Editing a helical minibinder against a WD40 repeat protein

The target was a WD40 repeat domain-containing protein from Eubacteriales, or possibly one domain of it: MMNCIEMMDAFNSIQGWKVVTGFSVGGFEWLAFSKKDSSKMLIISSQKITEIDCSTGMLEECDADYDEEALIAYSDSLPDEELSLAGLYGGQLRQETESARVEVITSENHITKAFFYSEGKQTLIFDNYGFYTCGFSYDGNYFVLADDGGIYILKRV

The starting design was a minibinder of 85 residues: GPSLRDLGQAIRLYRSAIMNGQYEEASDYAAKIERLAAAIDDPEIVEMRDEVRSALRELEEEGNSKPYYVVLLELEDKAKEVRRR

Computed backbone of the complex, before any changes:
């Protein structure tokens, strides 16, 4: 089992990528990257809805309408864009870019392992209960992982 | 239904509180989970209520949250299955 310190150590070991931020999110449900601005991501929890600038880690509360069956959100902070959800009951973020990919394996014991592949190296980045989702932004420059402890964001450098 | 959604939300709030060391909040969420589960009449949820209560009692007596945490993951999975029927 990997705790949050071991996860952070693993993230910091990935050449070509840098941790931007990590923070707790109570009641995680969904997230969505913007297609129009690849640095922006919507985070939906049962507590609140937030937009994050993945390049800086800056958070701002916002409002959004979303449909869990259609897996679509519309955010006040990202106007005129239909956002595709990933998280609680479906959806999937981009799993592979030109330079990196992630592989996620969940066992029958509710334990998830996630492997990050970059520059010919495999890094174990998650090995625990409580995984929700992970993947890349549309432009491939950001990576996000969400679990019971919170959300972690990496940037390609 | 809505009560199953509320149960799932309370379970995830408990799990987050535990993972972030927020034990007073976790205790409040555990109480809410018990109330929500008691209000659900689906036979598969009812069947799990004794296991959930027993695991919570073990946590309170022995201080090990891992068994309760795992039982809650199973309850959330069951609630998801029931919602999809």
């Amino acid at each position: 089992m990997m705790n949050c310190i071991e996860m952070m150590d693993a993230f910091n070991s990935i050449q070509g990528w840098k941790v931007v931020t990590g923070f707790s999110v109570g009641g995680f449900e969904w997230l969505a990257f913007s297609k129009k601005d690849s640095s922006k991501m919507l985070i939906i929890s049962s507590q609140k809805i937030t937009e994050i600038d993945c390049s800086t880690g800056m958070l701002e509360e916002c409002d959004a309408d979303y449909d869990e069956e259609a897996l679509i959100a519309y955010s006040d902070s990202l106007p005129d864009e239909e956002l595709s959800l990933a998280g609680l009951y479906g959806g999937q973020l981009r799993q592979e870019t030109e330079s990196a990919r992630v592989e996620v394996i969940t066992s029958e014991n509710h334990i998830t392992k996630a492997f990050f592949y970059s520059e010919g190296k495999q890094t174990l980045i998650f090995d625990n209960y409580g995984f929700y989702t992970c993947g890349f932004s549309y432009d491939g420059n950001y990576f996000v992982l969400a679990d019971d402890g919170g959300i972690y964001i990496l940037k390609r450098v | 239904g809505p009560s199953l959604r509320d149960l799932g939300q309370a379970i995830r709030l408990y799990r987050s509180a535990i993972m972030n060391g927020q034990y007073e909040e976790a205790s409040d969420y555990a109480a809410k989970i018990e109330r929500l589960a008691a209000a659900i009449d689906d036979p598969e949820i009812v069947e799990m209520r004794d296991e959930v209560r027993s695991a919570l009692r073990e946590l309170e007596e022995e201080g090990n949250s891992k068994p309760y945490y795992v039982v809650l993951l199973e309850l959330e999975d069951k609630a998801k299955e029931v919602r999809r029927r």

The site lay mostly on loops of the target. It offered acidic side chains (E29, E68, D148), aromatic ones (Y89, H110, Y129, Y132) and a glycine-rich stretch around G26 and G27. The binder met it with helix 1, from R5 to N20, and helix 4, from K66 to R83. All structures here were computed, and every gain, loss or tie was an estimate rather than a measurement. Each mutant was made from, and compared with, the best design up to that point, called the working design.

Were the binder to take on E74D, the predicted result would be an improvement in binding. On helix 4, E74 had rested against the target's H110. Aspartate, with the same charge and one methylene fewer, formed a hydrogen bond to that histidine, while the binder's D77 gave up its own. The shorter side chain may have placed its carboxylate better for the ring. E74D entered the working design.

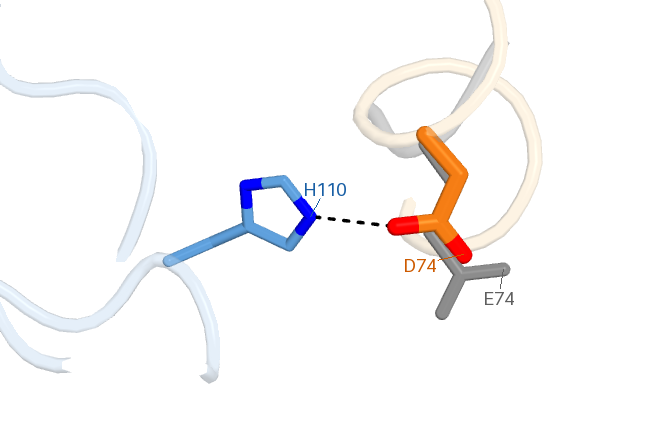
E74D beside the target's H110, with the old side chain in gray, the new one in orange and target residues in blue. These views use one predicted model apiece and draw its polar contacts as dashes; the text counts only contacts that most of the models share.

For R15Y+K66I+Y69E, the predicted outcome was a large loss of affinity. No reliable bound arrangement emerged. The binder's R15 had formed a salt bridge with the target's D148 and a hydrogen bond to Y132. Its K66 and Y69 had both lain against the target's Y129, with Y69 also hydrogen-bonding to D148. The edits removed two positive charges and introduced a negative one near an aspartate, a plausible source of trouble, though their effects could not be separated. The mutant was discarded.

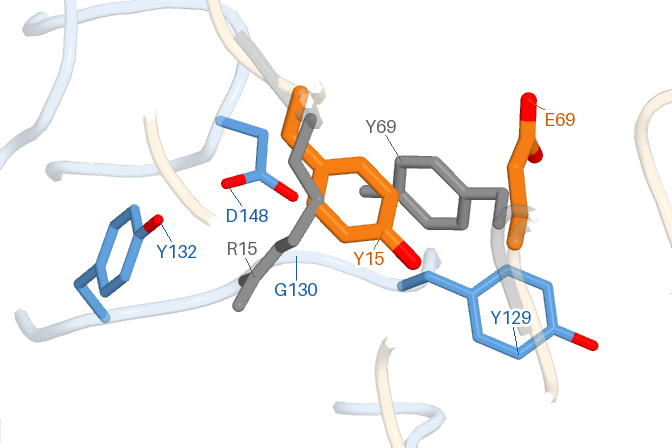
R15Y and Y69E laid onto the earlier design's pose, with the target's Y129, G130, Y132 and D148.

Modelling of Y69K gave severely impaired binding to the target. Lysine still lay against the target's Y129, but the tyrosine's hydrogen bond to D148 was gone. The binder's R15 also lost its bond to Y132, and V70 its contact with Y129. New contacts elsewhere, including a hydrogen bond from the binder's R12 to the target's Y89, apparently did not compensate in this setting. The working design kept Y69.

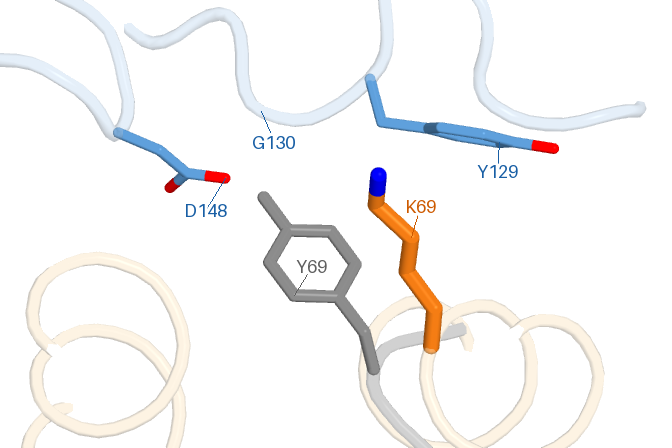
Y69K with the target's Y129, G130 and D148.

Next to the working design, the R15K+M19K+L73Y mutant was predicted to bind far worse. It could not be placed on the target with confidence. The binder's R15 and M19 had both met the target's D148, and L73 had sat against H110 and Y129. Lysine retains arginine's charge but lacks the flat guanidinium group that can engage several partners at once. That may have mattered, as may either of the other changes, and none was kept.

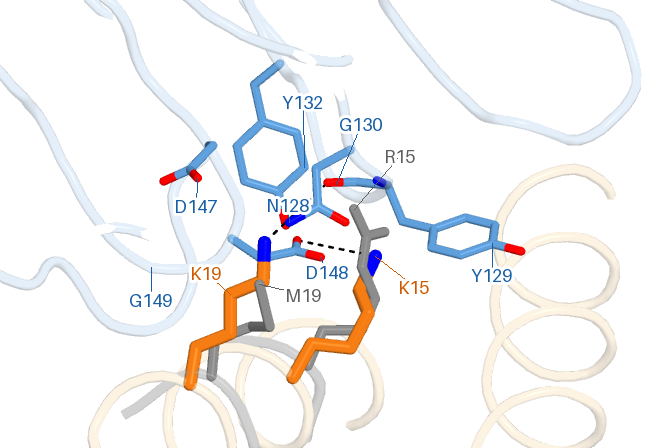
M19K and R15K near the target's Y129, Y132, D148 and G149.

With K66E+L73Y, the binder would be expected to lose much of its affinity. Glutamate at 66 made no lasting contact, whereas lysine had leaned on the target's Y129. Tyrosine at 73 kept the leucine's partners, H110 and Y129, and added contact with G130 and a hydrogen bond to D148. Meanwhile, the binder's S16 lost its bond to the D148 backbone. Reversing a charge near an acidic site could have been costly, but the larger ring was also a suspect. The pair was set aside.

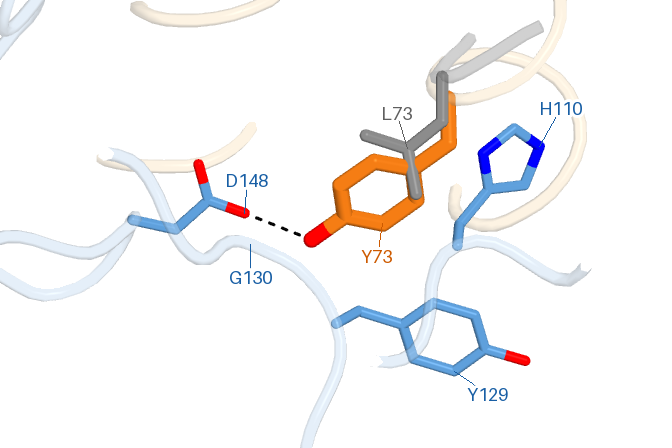
L73Y among the target's H110, Y129, G130 and D148.

For R83L, the prediction was essentially no change in affinity. Near the end of helix 4, arginine had made a salt bridge with the target's E68 and a hydrogen bond to Y89. Leucine only grazed Y89, while the binder's D77 recovered its bond to H110. Either that bond offset the loss, or the arginine contributed little, as is common for exposed salt bridges. With nothing gained, R83 stayed.

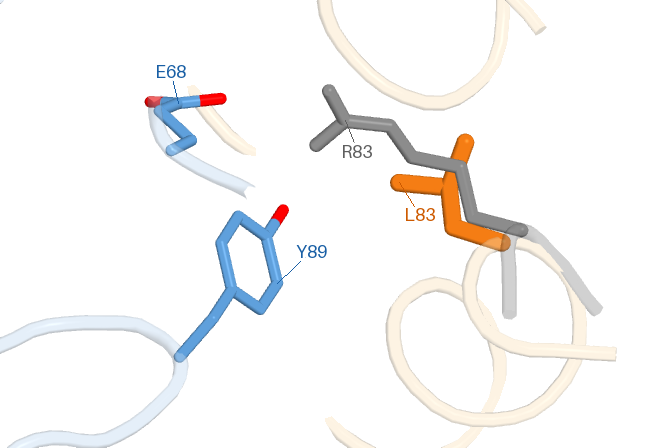
R83L beside the target's E68 and Y89.

The model returned sharply impaired binding for R12W+Y69V+R84M. It found no dependable complex. The binder's R12 had paired with the target's E29, hydrogen-bonded to the F28 backbone and lain against L88 and Y132. Tryptophan is bulkier and cannot form that salt bridge, while valine at 69 cannot reproduce the tyrosine's bond to D148. R84 had no stable partner on the target, so the first two edits were the likelier causes. All three were dropped.

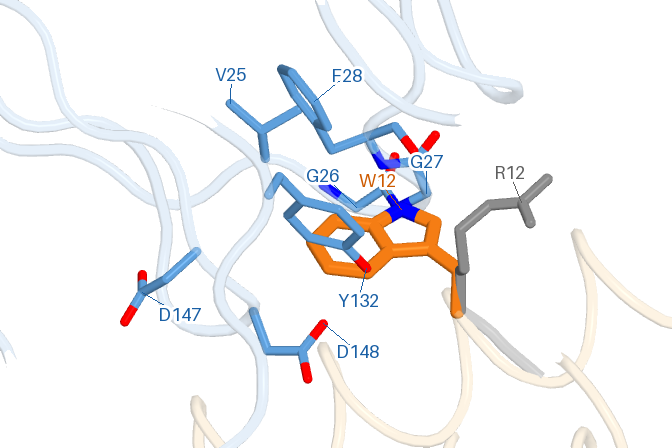
R12W laid onto the earlier design's pose, with the target's V25 to F28, Y132 and D148.

Compared with the working design, R15A was predicted to bind much more weakly. This single edit left no credible bound structure. Cutting the side chain back to a methyl group removed the charge that paired with the target's D148, along with the bonding and packing against Y132. Since alanine adds no bulk and suits a helix, the result suggested that the arginine itself anchored the interface. R15 was retained.

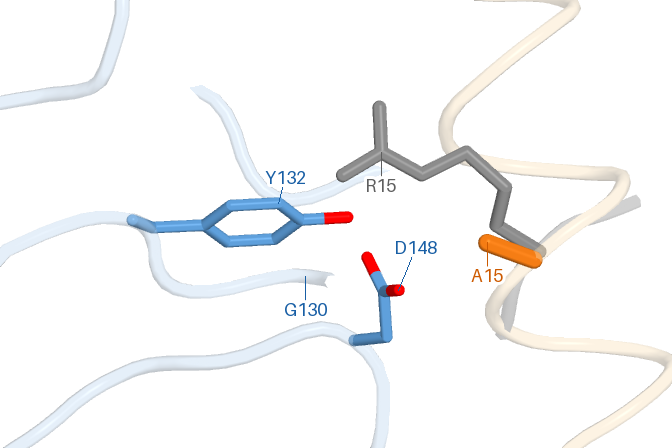
R15A with the target's G130, Y132 and D148.

Were the binder to carry R5K+L73Y, the computed result would be a loss of binding. Position 5 on helix 1 changed little: arginine had brushed the target's E29, Y66 and E68, and lysine brushed only E68. Tyrosine at 73 again reached D148 and also hydrogen-bonded to the G130 backbone. The contacts did not explain the decline, although burying a hydroxyl group carries a cost that new bonds do not always repay. Neither edit was adopted.

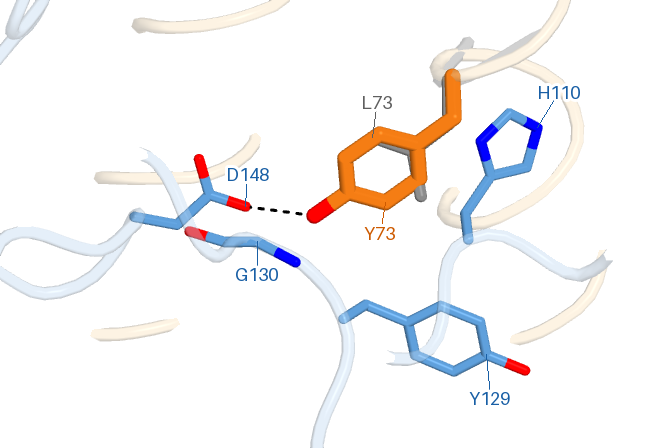
L73Y in the R5K+L73Y mutant, with the target's H110, Y129, G130 and D148.

For I11L+E76S, the expected outcome was a steep fall in affinity. The binder had no well-defined position on the target. Yet its I11 had made no persistent target contact, and E76 had only skimmed the target's L88, so lost contacts offered little explanation. An effect on the binder's own helices was possible but unproven. The working design remained as it was.

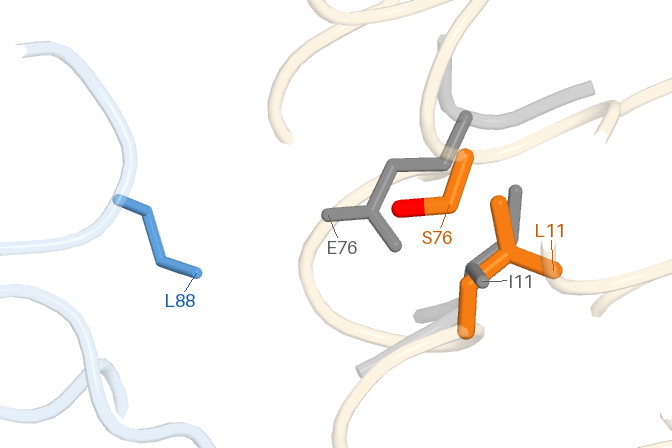
E76S and I11L, with the target's L88.

Modelling of Y69K+K80H gave improved binding to the target. As before, K69 lay against the target's Y129 without bonding to D148. Histidine at 80 took over the lysine's contact with Y89, and the binder's R12 and E76 now met that ring too. In exchange, R12 lost its salt bridge to the target's E29, and R15 and N20 lost hydrogen bonds to Y132 and the G149 backbone.

Because Y69K alone had fared badly in the same working design, K80H accounted for the difference between the two mutants. Its compact ring may have let helix 4 settle better against the target's Y89, although K80H was never tested by itself. Both edits were carried forward.

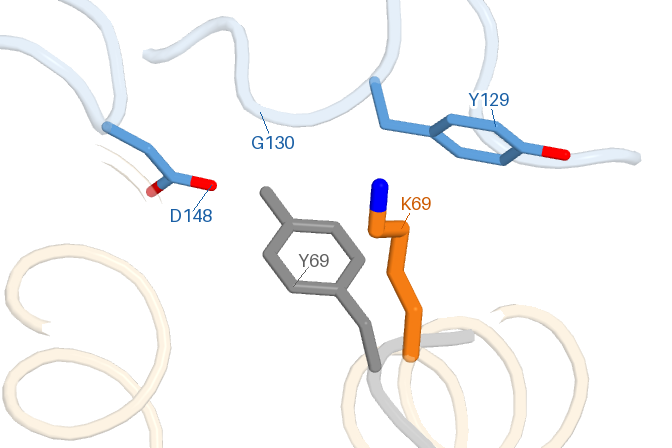
Y69K in the Y69K+K80H mutant, with the target's Y129, G130 and D148.

Beside this new working design, L73Y+R83K was predicted to bind far worse. Tyrosine once more bonded to the target's D148 and G130 backbone, but the binder's R12 left Y89, and lysine at 83 lost the arginine's salt bridge with E68. Removing that bridge had been tolerated earlier, whereas every mutant containing Y73 had fallen behind. This pointed to the tyrosine, without isolating it. The pair was rejected.

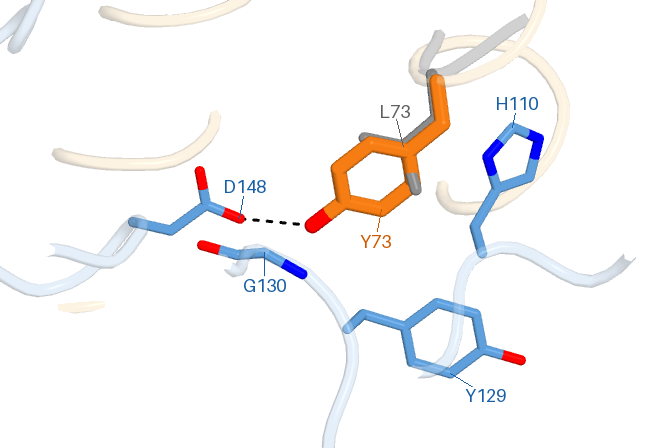
L73Y in the L73Y+R83K mutant, with the target's H110, Y129, G130 and D148.

Given M19A+E25D+E58V, the binder would be expected to bind better. Alanine at 19 kept the methionine's contact with the target's D148 but no longer reached G149. Positions 25 and 58, on helices 2 and 3, had no regular contact with the target before or after. Along helix 1, R12 regained its salt bridge to the target's E29 while losing its bond to F28, S16 bonded to the G27 backbone, and R5 and Q9 let go of E29. A smaller residue at 19 may have allowed the helix to reseat, but the credit could not be assigned to one edit. All three joined the working design.

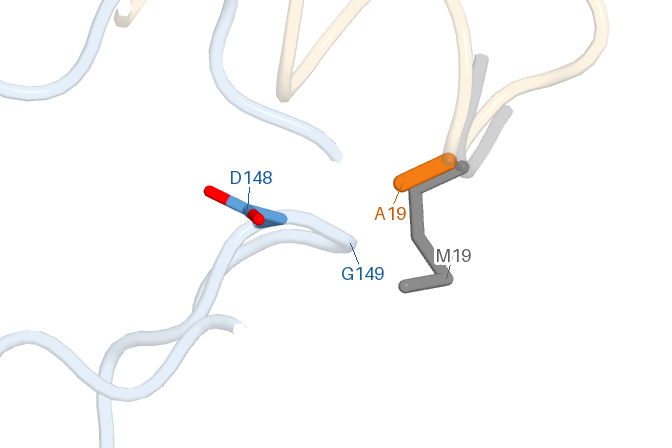
M19A beside the target's D148 and G149.

For R5K+L13F+N20W, the predicted outcome was a major loss of affinity. Lysine at 5 kept the salt bridge to the target's E68 but lost the hydrogen bond to Y66. Phenylalanine at 13 spread from the target's G27 and Q47 onto G26 and S46, and tryptophan at 20 settled against S24 and G149, bonding to the latter's backbone. However, the binder's S16 lost its bond to G27. The larger rings may have propped helix 1 away from the glycine-rich loop. The mutant went no further.

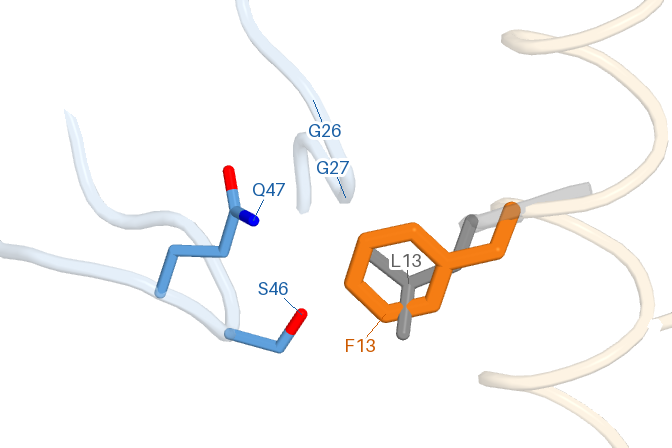
L13F with the target's G26, G27, S46 and Q47.

The calculation for R12Y+V70A gave greatly impaired binding. No convincing complex was obtained. The binder's V70 had only lightly touched the target's H110 and Y129, whereas R12 had paired with E29 and lain against Y132. As with tryptophan, an uncharged ring at 12 seemed a poor substitute for a long, flexible cation, though neither was tested alone. The edits were not kept.

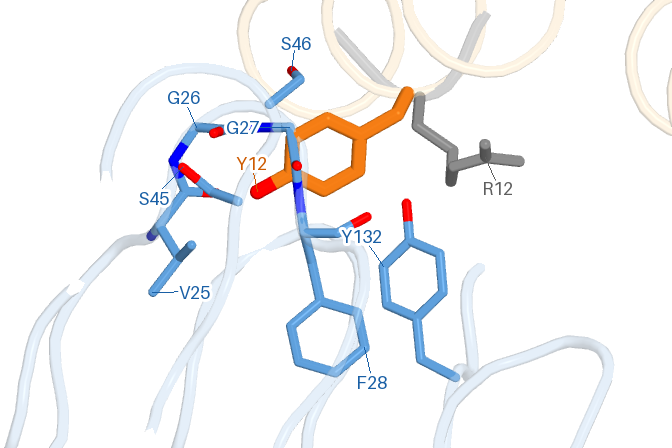
R12Y laid onto the earlier design's pose, with the target's V25 to F28, S46 and Y132.

Next to the working design, the N20P+D74Y+R83K mutant was computed to bind far less well. Its placement on the target was uncertain. The binder's N20 had made only glancing contacts, but proline lacks a backbone NH and could have distorted helix 1. Tyrosine at 74 replaced the small carboxylate that bonded to the target's H110, and R83K altered a partner of E68. Any of these could have contributed, and the mutant was abandoned.

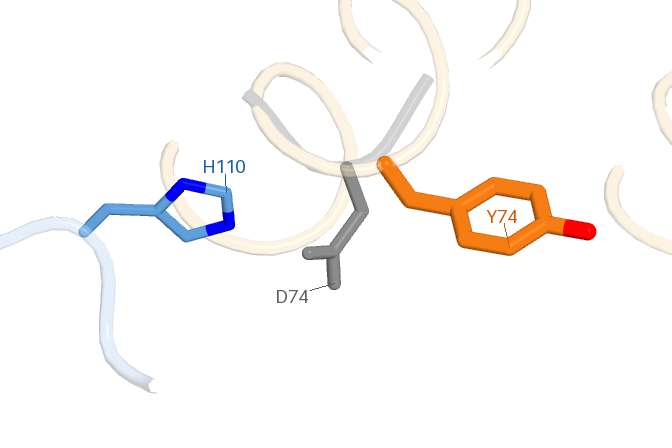
D74Y laid onto the earlier design's pose, beside the target's H110.

Were the binder to take on R15K+N20L+K69F, the predicted result would be a large loss of binding. Lysine at 15 preserved the salt bridge to the target's D148 but lost all contact with Y132. Leucine at 20 lay against the target's S24 and G149, and phenylalanine at 69 stayed on Y129. Helix 1 gained polar contacts with E29 and the D148 backbone, while on helix 4 the binder's E76 and D77 each lost an interaction with Y89. The result was consistent with position 15 needing more than a positive charge, though the other edits may have shared the cost. The working design was unchanged.

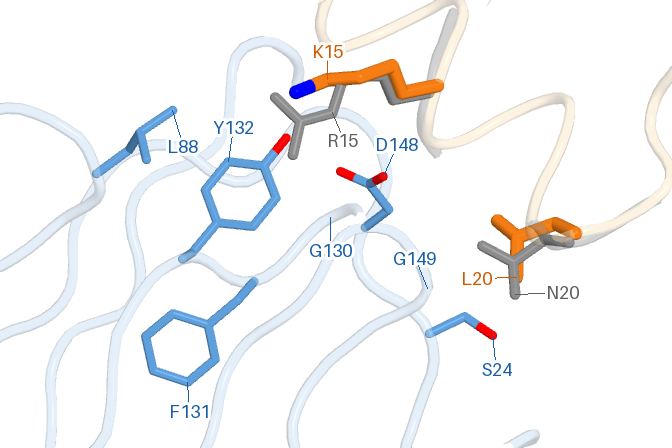
R15K and N20L with the target's S24, Y132, D148 and G149.

For R5Y, the predicted outcome was a heavy loss of affinity. The model could no longer dock the binder reliably. Arginine had formed a hydrogen bond to the target's Y66 and a salt bridge with E68. Tyrosine, rigid and uncharged, was probably ill suited to this acidic part of the site. R5 was retained.

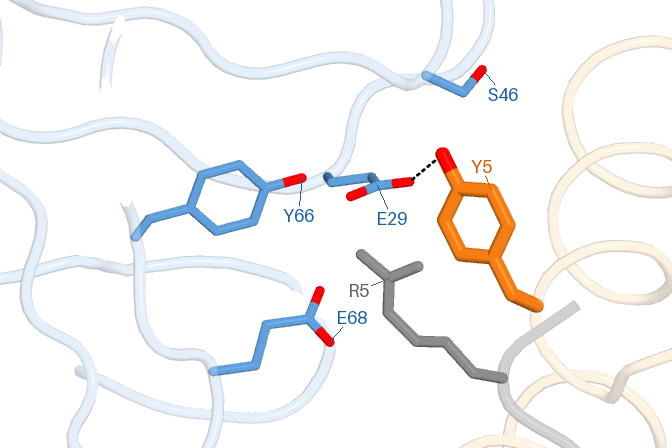
R5Y with the target's E29, S46, Y66 and E68.

The best design overall carried M19A+E25D+E58V+Y69K+D74 in place of E74, together with K80H. It had a confidently modelled interface and was predicted to bind far better than the start: GPSLRDLGQAIRLYRSAIANGQYEDASDYAAKIERLAAAIDDPEIVEMRDEVRSALRVLEEEGNSKPYKVVLLDLEDKAHEVRRR

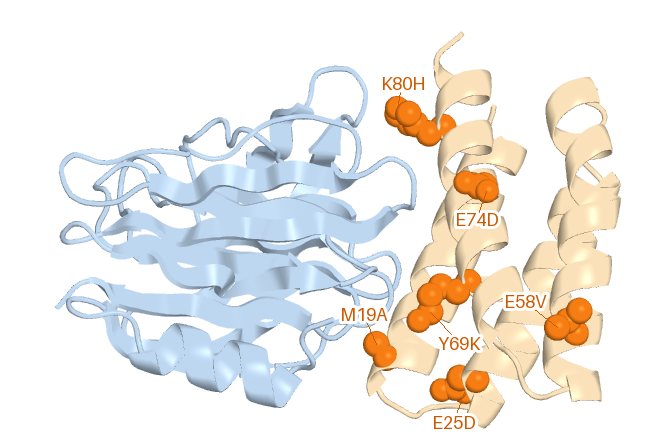
The final complex, with the target in pale blue, the binder in pale orange and the side chains that differ from the start as orange spheres.

For this target, the predictions favored a row of arginines on helix 1 facing the acidic residues: R5 toward the target's E68 and Y66, R12 toward E29 and Y132, and R15 toward D148 and Y132. Single edits supported R5 and R15, while the case for R12 rested on combined edits. Around them, the favored residues were small or moderate in size, with the binder's L13 and S16 against the glycine-rich loop and A19 against D148.

On helix 4, the predictions favored leucine at 73 and a short carboxylate at 74 against the target's H110, with the binder's E76, D77 and H80 gathered around Y89. Lysine at 69, against the target's Y129, was favored only in the company of H80, and position 83 tolerated leucine. They argued against replacing the helix 1 arginines and, less directly, against bulky rings at 13, 20, 73 or 74, since mutants that gained contacts through larger side chains were repeatedly predicted to bind worse.